Scientist: How can a binder suit a site where aromatic and aliphatic side chains lie among charged ones, many of them arginines? It has to cover the greasy surfaces without leaving buried polar groups unpartnered. Here the target is a bilaterian tRNA N(3)-cytidine methyltransferase, and the binder is an 89-residue minibinder.

Target sequence: MALIKSEDLPGAVESFSDPEQSQMSGARALTQEELLRLSGDRTVVSAFKQMKLEKEAQKNWDLFYKRNTTNFFKDRHWTTREFEELKTQREFESQKLVLLEAGCGVGNCIFPLLEDDPNIFIYACDFSPRAVEFVKQNPLYSSERCCAFQCDLTKDDLKDHVSEDSVDVITLIFVLSAIHPDKMKQALHNISTVLKPGGIVLFRDYGLYDHAMLRFKPGSKLDENFYVRQDGTRSYFFSKEFLAELFETTGFKSITNEYVLRETVNKKEGLCVPRVFLQSKFMKISQ

Starting binder: MLDWEAFDKQKDGFVTKEEAYEAVKAMYESHLGTDYDEAELRKNFDALFGNYISDFGGQNRMNEDIFDMFMMGADFIFMKEELFQQYFS

Modelled complex:
Amino acid sequence: MALIKSEDLPGAVESFSDPEQSQMSGARALTQEELLRLSGDRTVVSAFKQMKLEKEAQKNWDLFYKRNTTNFFKDRHWTTREFEELKTQREFESQKLVLLEAGCGVGNCIFPLLEDDPNIFIYACDFSPRAVEFVKQNPLYSSERCCAFQCDLTKDDLKDHVSEDSVDVITLIFVLSAIHPDKMKQALHNISTVLKPGGIVLFRDYGLYDHAMLRFKPGSKLDENFYVRQDGTRSYFFSKEFLAELFETTGFKSITNEYVLRETVNKKEGLCVPRVFLQSKFMKISQ
Amino acid sequence: MLDWEAFDKQKDGFVTKEEAYEAVKAMYESHLGTDYDEAELRKNFDALFGNYISDFGGQNRMNEDIFDMFMMGADFIFMKEELFQQYFS
């Protein structure tokens, strides 16, 4: 899952000076109360605190995984639809599919795939050593089928563990949102080095104006669309346009890039909460 | 993710352990319906709740700050798994 580190920069990934363009990029209309809440939250966390949060990002996510290691989702079975869809896009049905889950967390995504598809090999990395430890302890973990390792996508080289141009598919699921926006391009360059030309990145993460974005209290804002939780972990909320530019300037072509709207409903209390995510596919451009 | 205000029934600045359980259960049911093992959910909830109390205090209940962290954490883990599954369906 999460990683994050230092901010060198290009804070100019998106210069956002036009409110109308910002609203046009959102997946949903905000209520007037929501607009006032967002427009009124102008104070950002001090530069000193932001440096500390960056330095401690690995520690804070490691503690997050320690607190949240439960078997909530142990009995759920993934379908192999993602893998089957990718096989349909590829000509090589007899060949072993090589997948990298960058930011694997405790492995909830990879183990159903390993169980359902005997012809997949998975690299799994996270910058949290505890997350990697949980993956290696899973009964389904086997070095014949899976290689788990610690890696900070913004500082370490994936090439130390994964051969250049060797991976068919990379998943980035709730990973980039945990990286400082100034370092997201570095992470994408890193994953590009091990992805085959024509290989696919499958992306899903928080979208602009998701309800979680609106729950942050004053004093939690780090930068435009970037917030810190009270446990020190951080979350970025993506517009379609910001995400497309990140990938397209790091050697990828957009295949699909769309908002996904969901609702979290509590029927007992009569509550309905709008959720907004981005779901996208990007292809590494051949040289 | 469900808001704190719905679960502080006593309006005393705290949710009880049982109110926190109802919040997690409601989120779980919103995404998975009622096809789940409630005894397993309770067992996993007890462990999760205990870890948050151990890390942040609160004895057998949560103030708003702890509850928000708890729910955002549960939401994140749940969303990561659920969205991966939905993304490729």

Colleague: Every structure and binding outcome here is computed, not measured. Each variant is made from, and compared with, the best design so far, called the reference.

Scientist: Does the L48F+K80M variant bind more tightly than the starting reference?

Colleague: No; predicted binding is far weaker. In helix 3, binder Lys80 forms a salt bridge with target Glu101 and hydrogen bonds to the target backbone at Gly103 and Ile173. Methionine offers only nonpolar contact, with target Ile173 and Phe174, and the pose shifts. In helix 2, binder Phe48 keeps leucine's partners. Losing the lysine is the likelier cause, though neither substitution is tested alone.

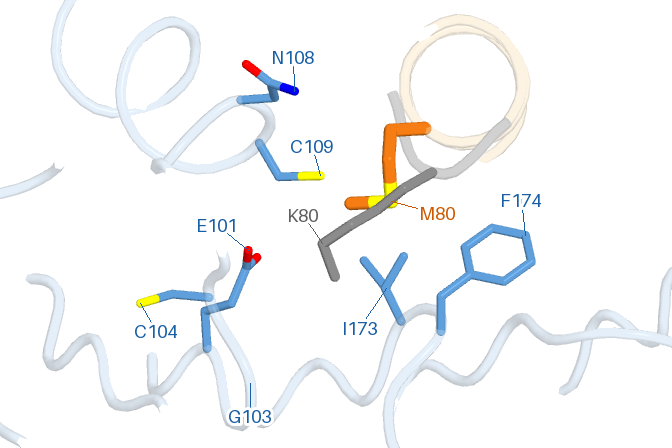
K80M near target Glu101, Gly103 and Ile173, with the old side chain gray, the new one orange and target residues blue. The close-ups each come from a single predicted structure, whose polar contacts are dashed; the discussion ignores those that don't recur across predictions.

Scientist: Can F56R+Q85D out-bind the reference?

Colleague: No, it is predicted to fall short. Binder Phe56 in helix 2 rests against target Arg67, and arginine there brings two positive charges together. In helix 3, binder Asp85 replaces a hydrogen bond to target Arg76 with a salt bridge. That looks favorable, so repulsion at position 56 is the more plausible cost.

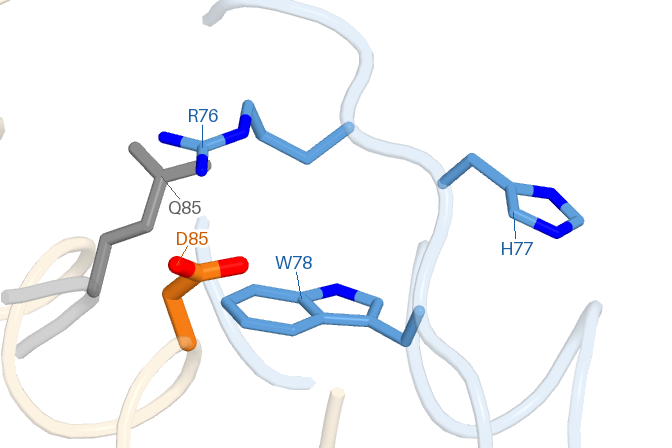
Q85D beside target Arg76 and Trp78.

Scientist: Is binding diminished in G73S+E81Y?

Colleague: No, predicted binding is about the same. Both positions lie in helix 3. Binder Ser73 gains firmer contact with target Phe64, while binder Tyr81 gives up the salt bridge to target Arg76 but stays against target Phe73 and Trp78. The acid may be dispensable, or the effects may cancel.

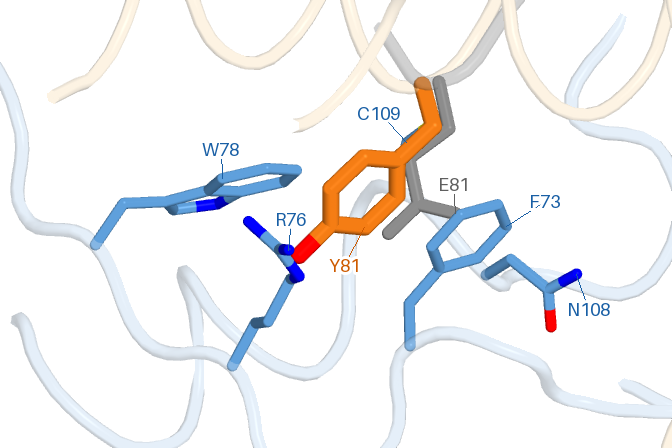
E81Y among target Phe73, Arg76 and Trp78.

Scientist: What happens when the binder carries D55Y+Y87S?

Colleague: Predicted binding stays level. Binder Tyr55 in helix 2 still touches target Arg67, without aspartate's salt bridge. Near the end of helix 3, binder Ser87 loses tyrosine's contacts with target Leu202, Arg204 and Gln279. The contacts don't explain why these losses are tolerated.

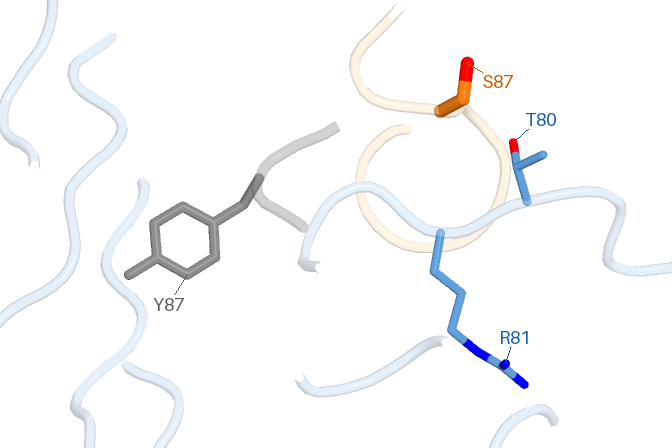
Y87S near target Thr80 and Arg81, with the old binder laid onto the new pose.

Scientist: Is M72F+E81L an upgrade over the reference?

Colleague: Yes, it's a predicted upgrade, and both helix 3 substitutions carry forward. Binder Met72 touches target Arg229, whereas phenylalanine also reaches target Trp61 and Phe64. Binder Leu81 gives up the salt bridge to target Arg76 and sits against target Phe72, Trp78 and Asn108. Both plausibly suit their aromatic surroundings, but the credit can't be divided.

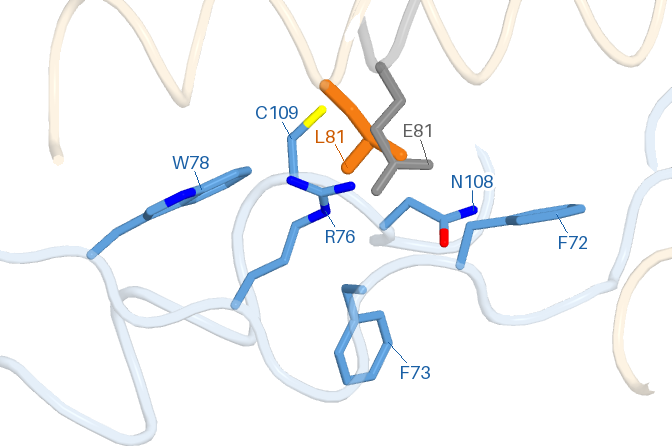
E81L among target Phe72, Arg76, Trp78 and Asn108.

Scientist: Would Y52N+Q86T bind less well than this new reference?

Colleague: No, about as well, by prediction. In helix 2, binder Asn52 loses tyrosine's hydrogen bond to target Asn68 but makes one to the backbone of target Arg67, which may compensate. In helix 3, binder Thr86 loses glutamine's hydrogen bond to target Gln279. Neither is kept.

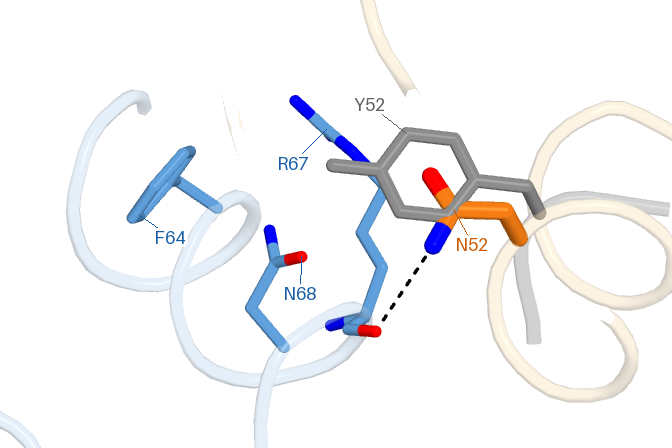
Y52N beside target Phe64, Arg67 and Asn68.

Scientist: Does F72E+F76E bind more tightly than the reference?

Colleague: No; modelled binding is far weaker. Both binder phenylalanines, in helix 3, lie against target Trp61 and Phe64. Binder Glu72 loses those contacts, while binder Glu76 keeps them and pairs with target Arg229. That salt bridge probably cannot repay the cost of stripping water from carboxylates beside aromatic rings. Binder Lys80 also loses its bridge to target Glu101.

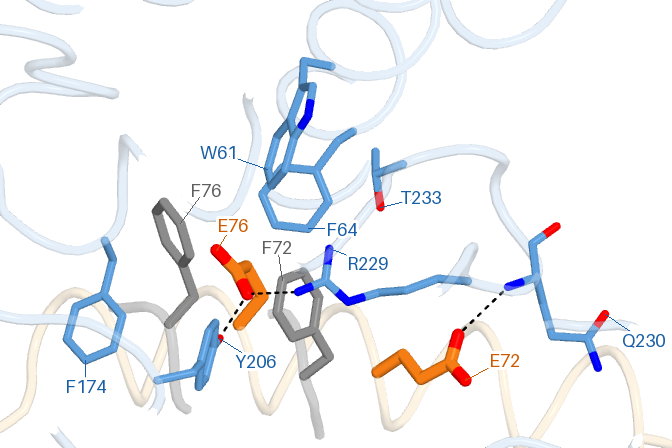
F72E+F76E near target Trp61, Phe64, Phe174 and Arg229.

Scientist: Can W4F+V24F out-bind the reference?

Colleague: Yes, it is predicted to, and it becomes the reference. Binder Val24 in helix 1 has no consistent target contact in the outgoing reference, whereas the larger phenylalanine reaches target Phe72. Binder position 4, in the N-terminal loop, only grazes target Arg215 with either ring. The added aromatic contact is the more visible explanation, although it isn't isolated.

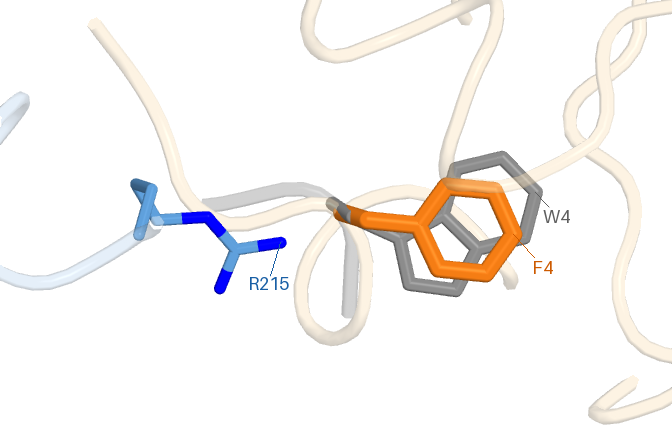
W4F near target Arg215.

Scientist: Is binding diminished in D3Q+S30Q?

Colleague: Yes, predicted binding is diminished. Binder Asp3 in the N-terminal loop hydrogen-bonds to target His211 and pairs with target Arg215, and neutral glutamine does neither. In helix 1, binder Gln30 still touches target Thr264, but the hydrogen bonds to that residue and target Arg262 disappear. Either loss could matter.

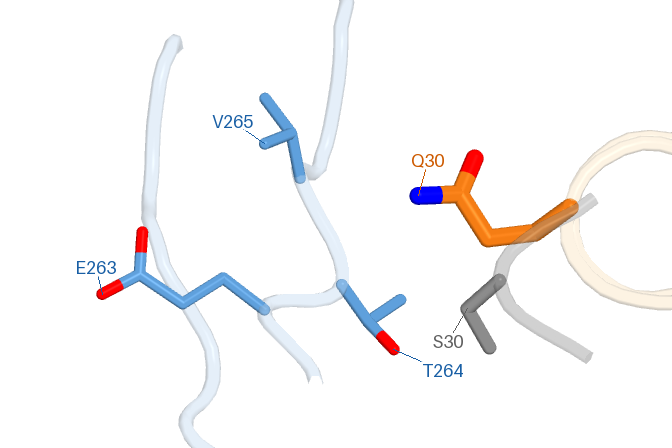
S30Q beside target Glu263, Thr264 and Val265.

Scientist: What happens to binding with D3E+S89D?

Colleague: It is expected to deteriorate. Binder Glu3 keeps the hydrogen bond and salt bridge, though it fits less closely against target His211. At the C-terminus, binder Asp89 keeps a backbone hydrogen bond to target Arg81 and adds contact with target Trp78. Elsewhere, binder Asp75 loses packing against target Phe174 and Tyr206. These contacts point to no clear cause.

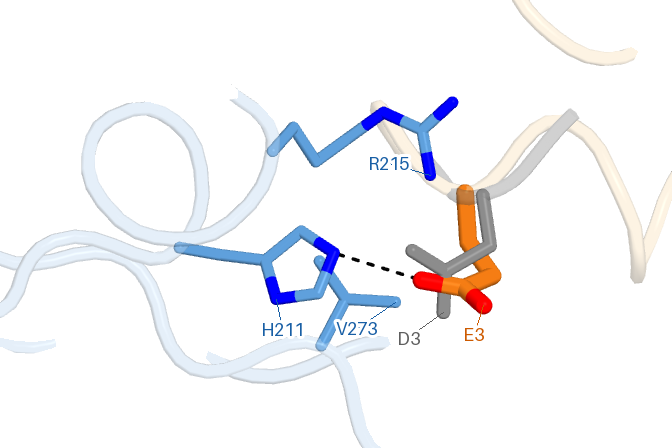
D3E beside target His211 and Arg215.

Scientist: Is K9F+L83V an upgrade?

Colleague: No, the prediction is a sideways move. In the N-terminal loop, binder Phe9 touches target Glu269 in place of lysine's salt bridge. In helix 3, binder Val83 keeps contact with target Ile173 and Arg204 but not Gln279. A smaller aliphatic side chain seems adequate there.

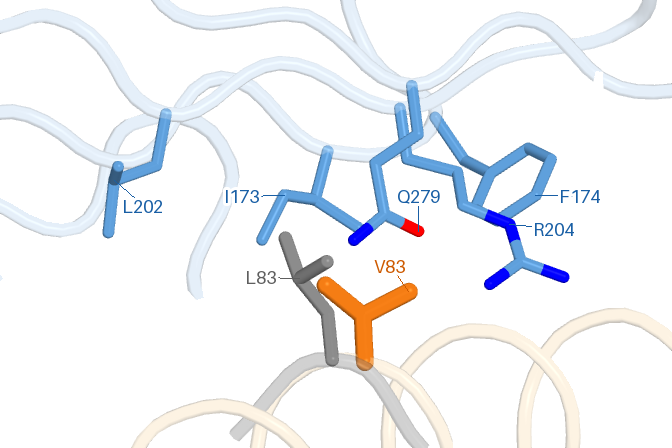
L83V among target Ile173, Arg204 and Gln279.

Scientist: Would L41M+L48K bind less well than the reference?

Colleague: No, it is modelled to bind about as well. Both positions are in helix 2. Binder Met41 preserves the contact with target Phe72, and binder Lys48 keeps target Asn68 while losing Thr70. Lysine's hydrocarbon stem may stand in for leucine on this polar stretch.

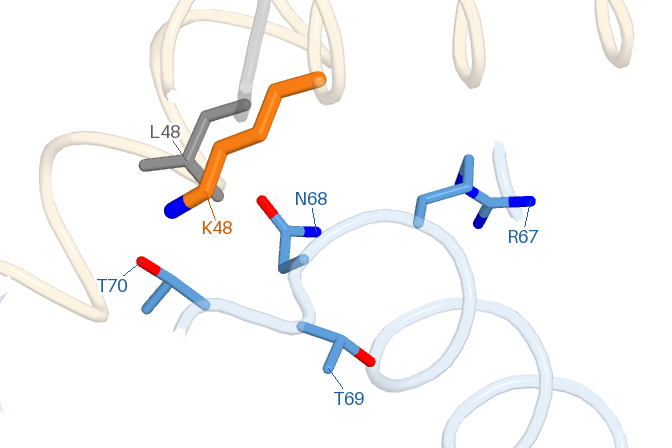
L48K near target Asn68 and Thr70.

Scientist: Does L48V+Q85F bind more tightly than the reference?

Colleague: No, computed binding is essentially unchanged. Binder Val48 likewise keeps target Asn68 and loses Thr70. Binder Phe85 gives up glutamine's contacts with target Arg76 and Trp78 and finds no lasting partner. Neither position appears demanding.

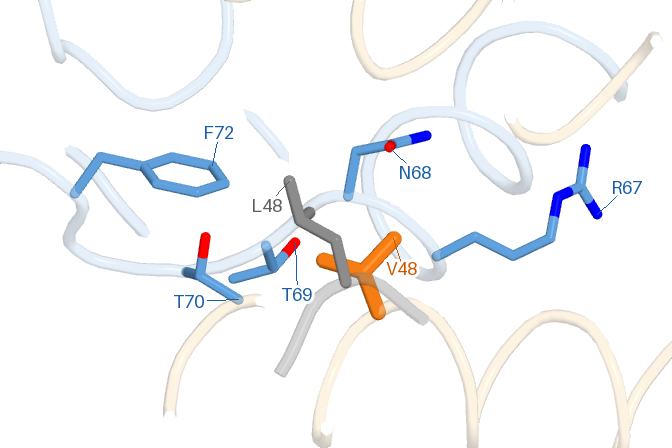
L48V near target Asn68, Thr70 and Phe72.

Scientist: Can Y52F+Y87F out-bind the reference?

Colleague: No, it falls short in the prediction. Each substitution removes a hydroxyl. Binder Phe52 stays against target Arg67 and Asn68 without a hydrogen bond, and binder Phe87 keeps target Leu202 but loses Lys281. Variants with serine at 87 or a hydrogen-bonding asparagine at 52 hold level, so the missing bond at 52 is a reasonable suspect, although those comparisons use earlier references.

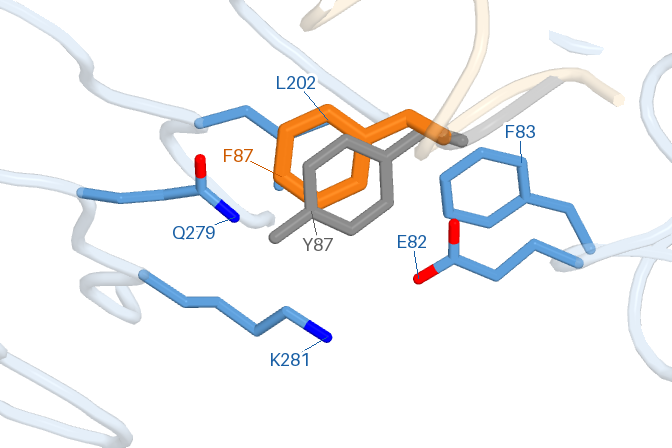
Y87F near target Leu202, Gln279 and Lys281.

Scientist: Is binding diminished in E64W+L83H?

Colleague: Yes, modelled binding is diminished. Binder Glu64 in helix 3 pairs with target Arg215 and Lys217, whereas tryptophan makes no stable contact. Binder His83 hydrogen-bonds to target Arg204 and trades target Ile173 and Gln279 for Phe174 and Phe277. The cost may come from the lost salt bridges, from a polar ring in a partly greasy spot, or from both.

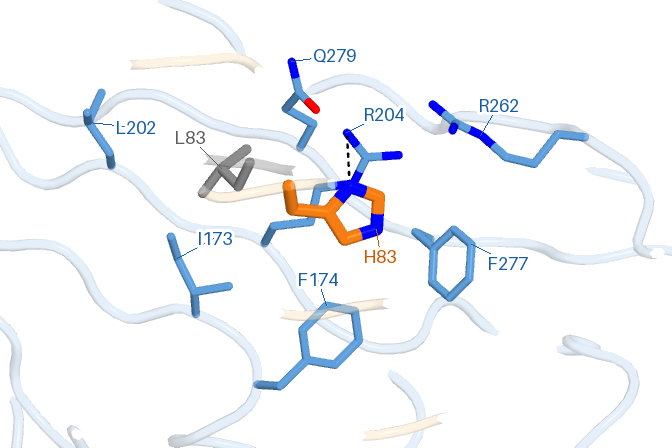
L83H among target Ile173, Phe174, Arg204 and Phe277.

Scientist: Which design ranks best overall?

Colleague: The one carrying W4F+V24F+M72F+E81L. It is predicted to bind far better than the start, and its interface is modelled with confidence.

Final binder: MLDFEAFDKQKDGFVTKEEAYEAFKAMYESHLGTDYDEAELRKNFDALFGNYISDFGGQNRMNEDIFDMFMFGADFIFMKLELFQQYFS

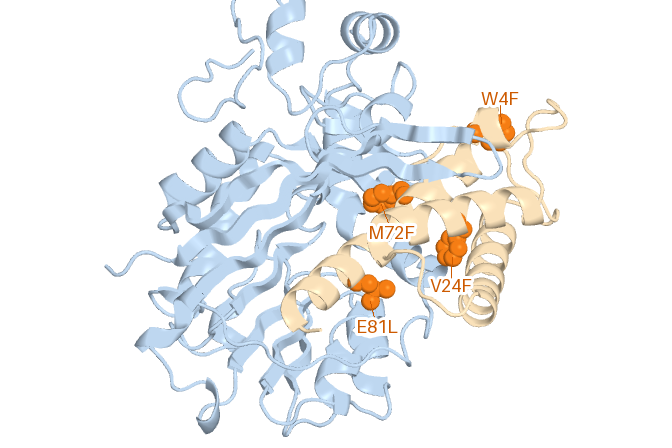
The final complex, with the target pale blue, the binder pale orange and the side chains of W4F+V24F+M72F+E81L as orange spheres.

Scientist: So what does this target want from a binder?

Colleague: The predictions favor a largely hydrophobic face on helix 3. Binder Phe72 and Phe76 meet target Trp61, Phe64 and Phe174, while binder Leu81, Phe84 and Phe88 gather around target Trp78, and an aliphatic residue at 83 meets target Ile173. Within that face they favor Lys80, whose charged tip partners target Glu101 and nearby backbone. From helix 1, binder Phe24 adds a ring against target Phe72.

Around this core, they favor binder Asp3 and Glu64 facing the basic patch at target Arg215, a small hydrogen-bonding residue at binder position 30, and a side chain able to hydrogen-bond at 52. Binder positions 9, 41 and 55 appear more forgiving, and 48 accepts lysine or valine.

They disfavor acids at binder positions 72 and 76, a nonpolar replacement for Lys80, and positive charge at 56 beside target Arg67. Because the substitutions come in pairs, each single-position preference is an inference, and the roles of binder Phe84 and Phe88 rest on modelled contacts alone.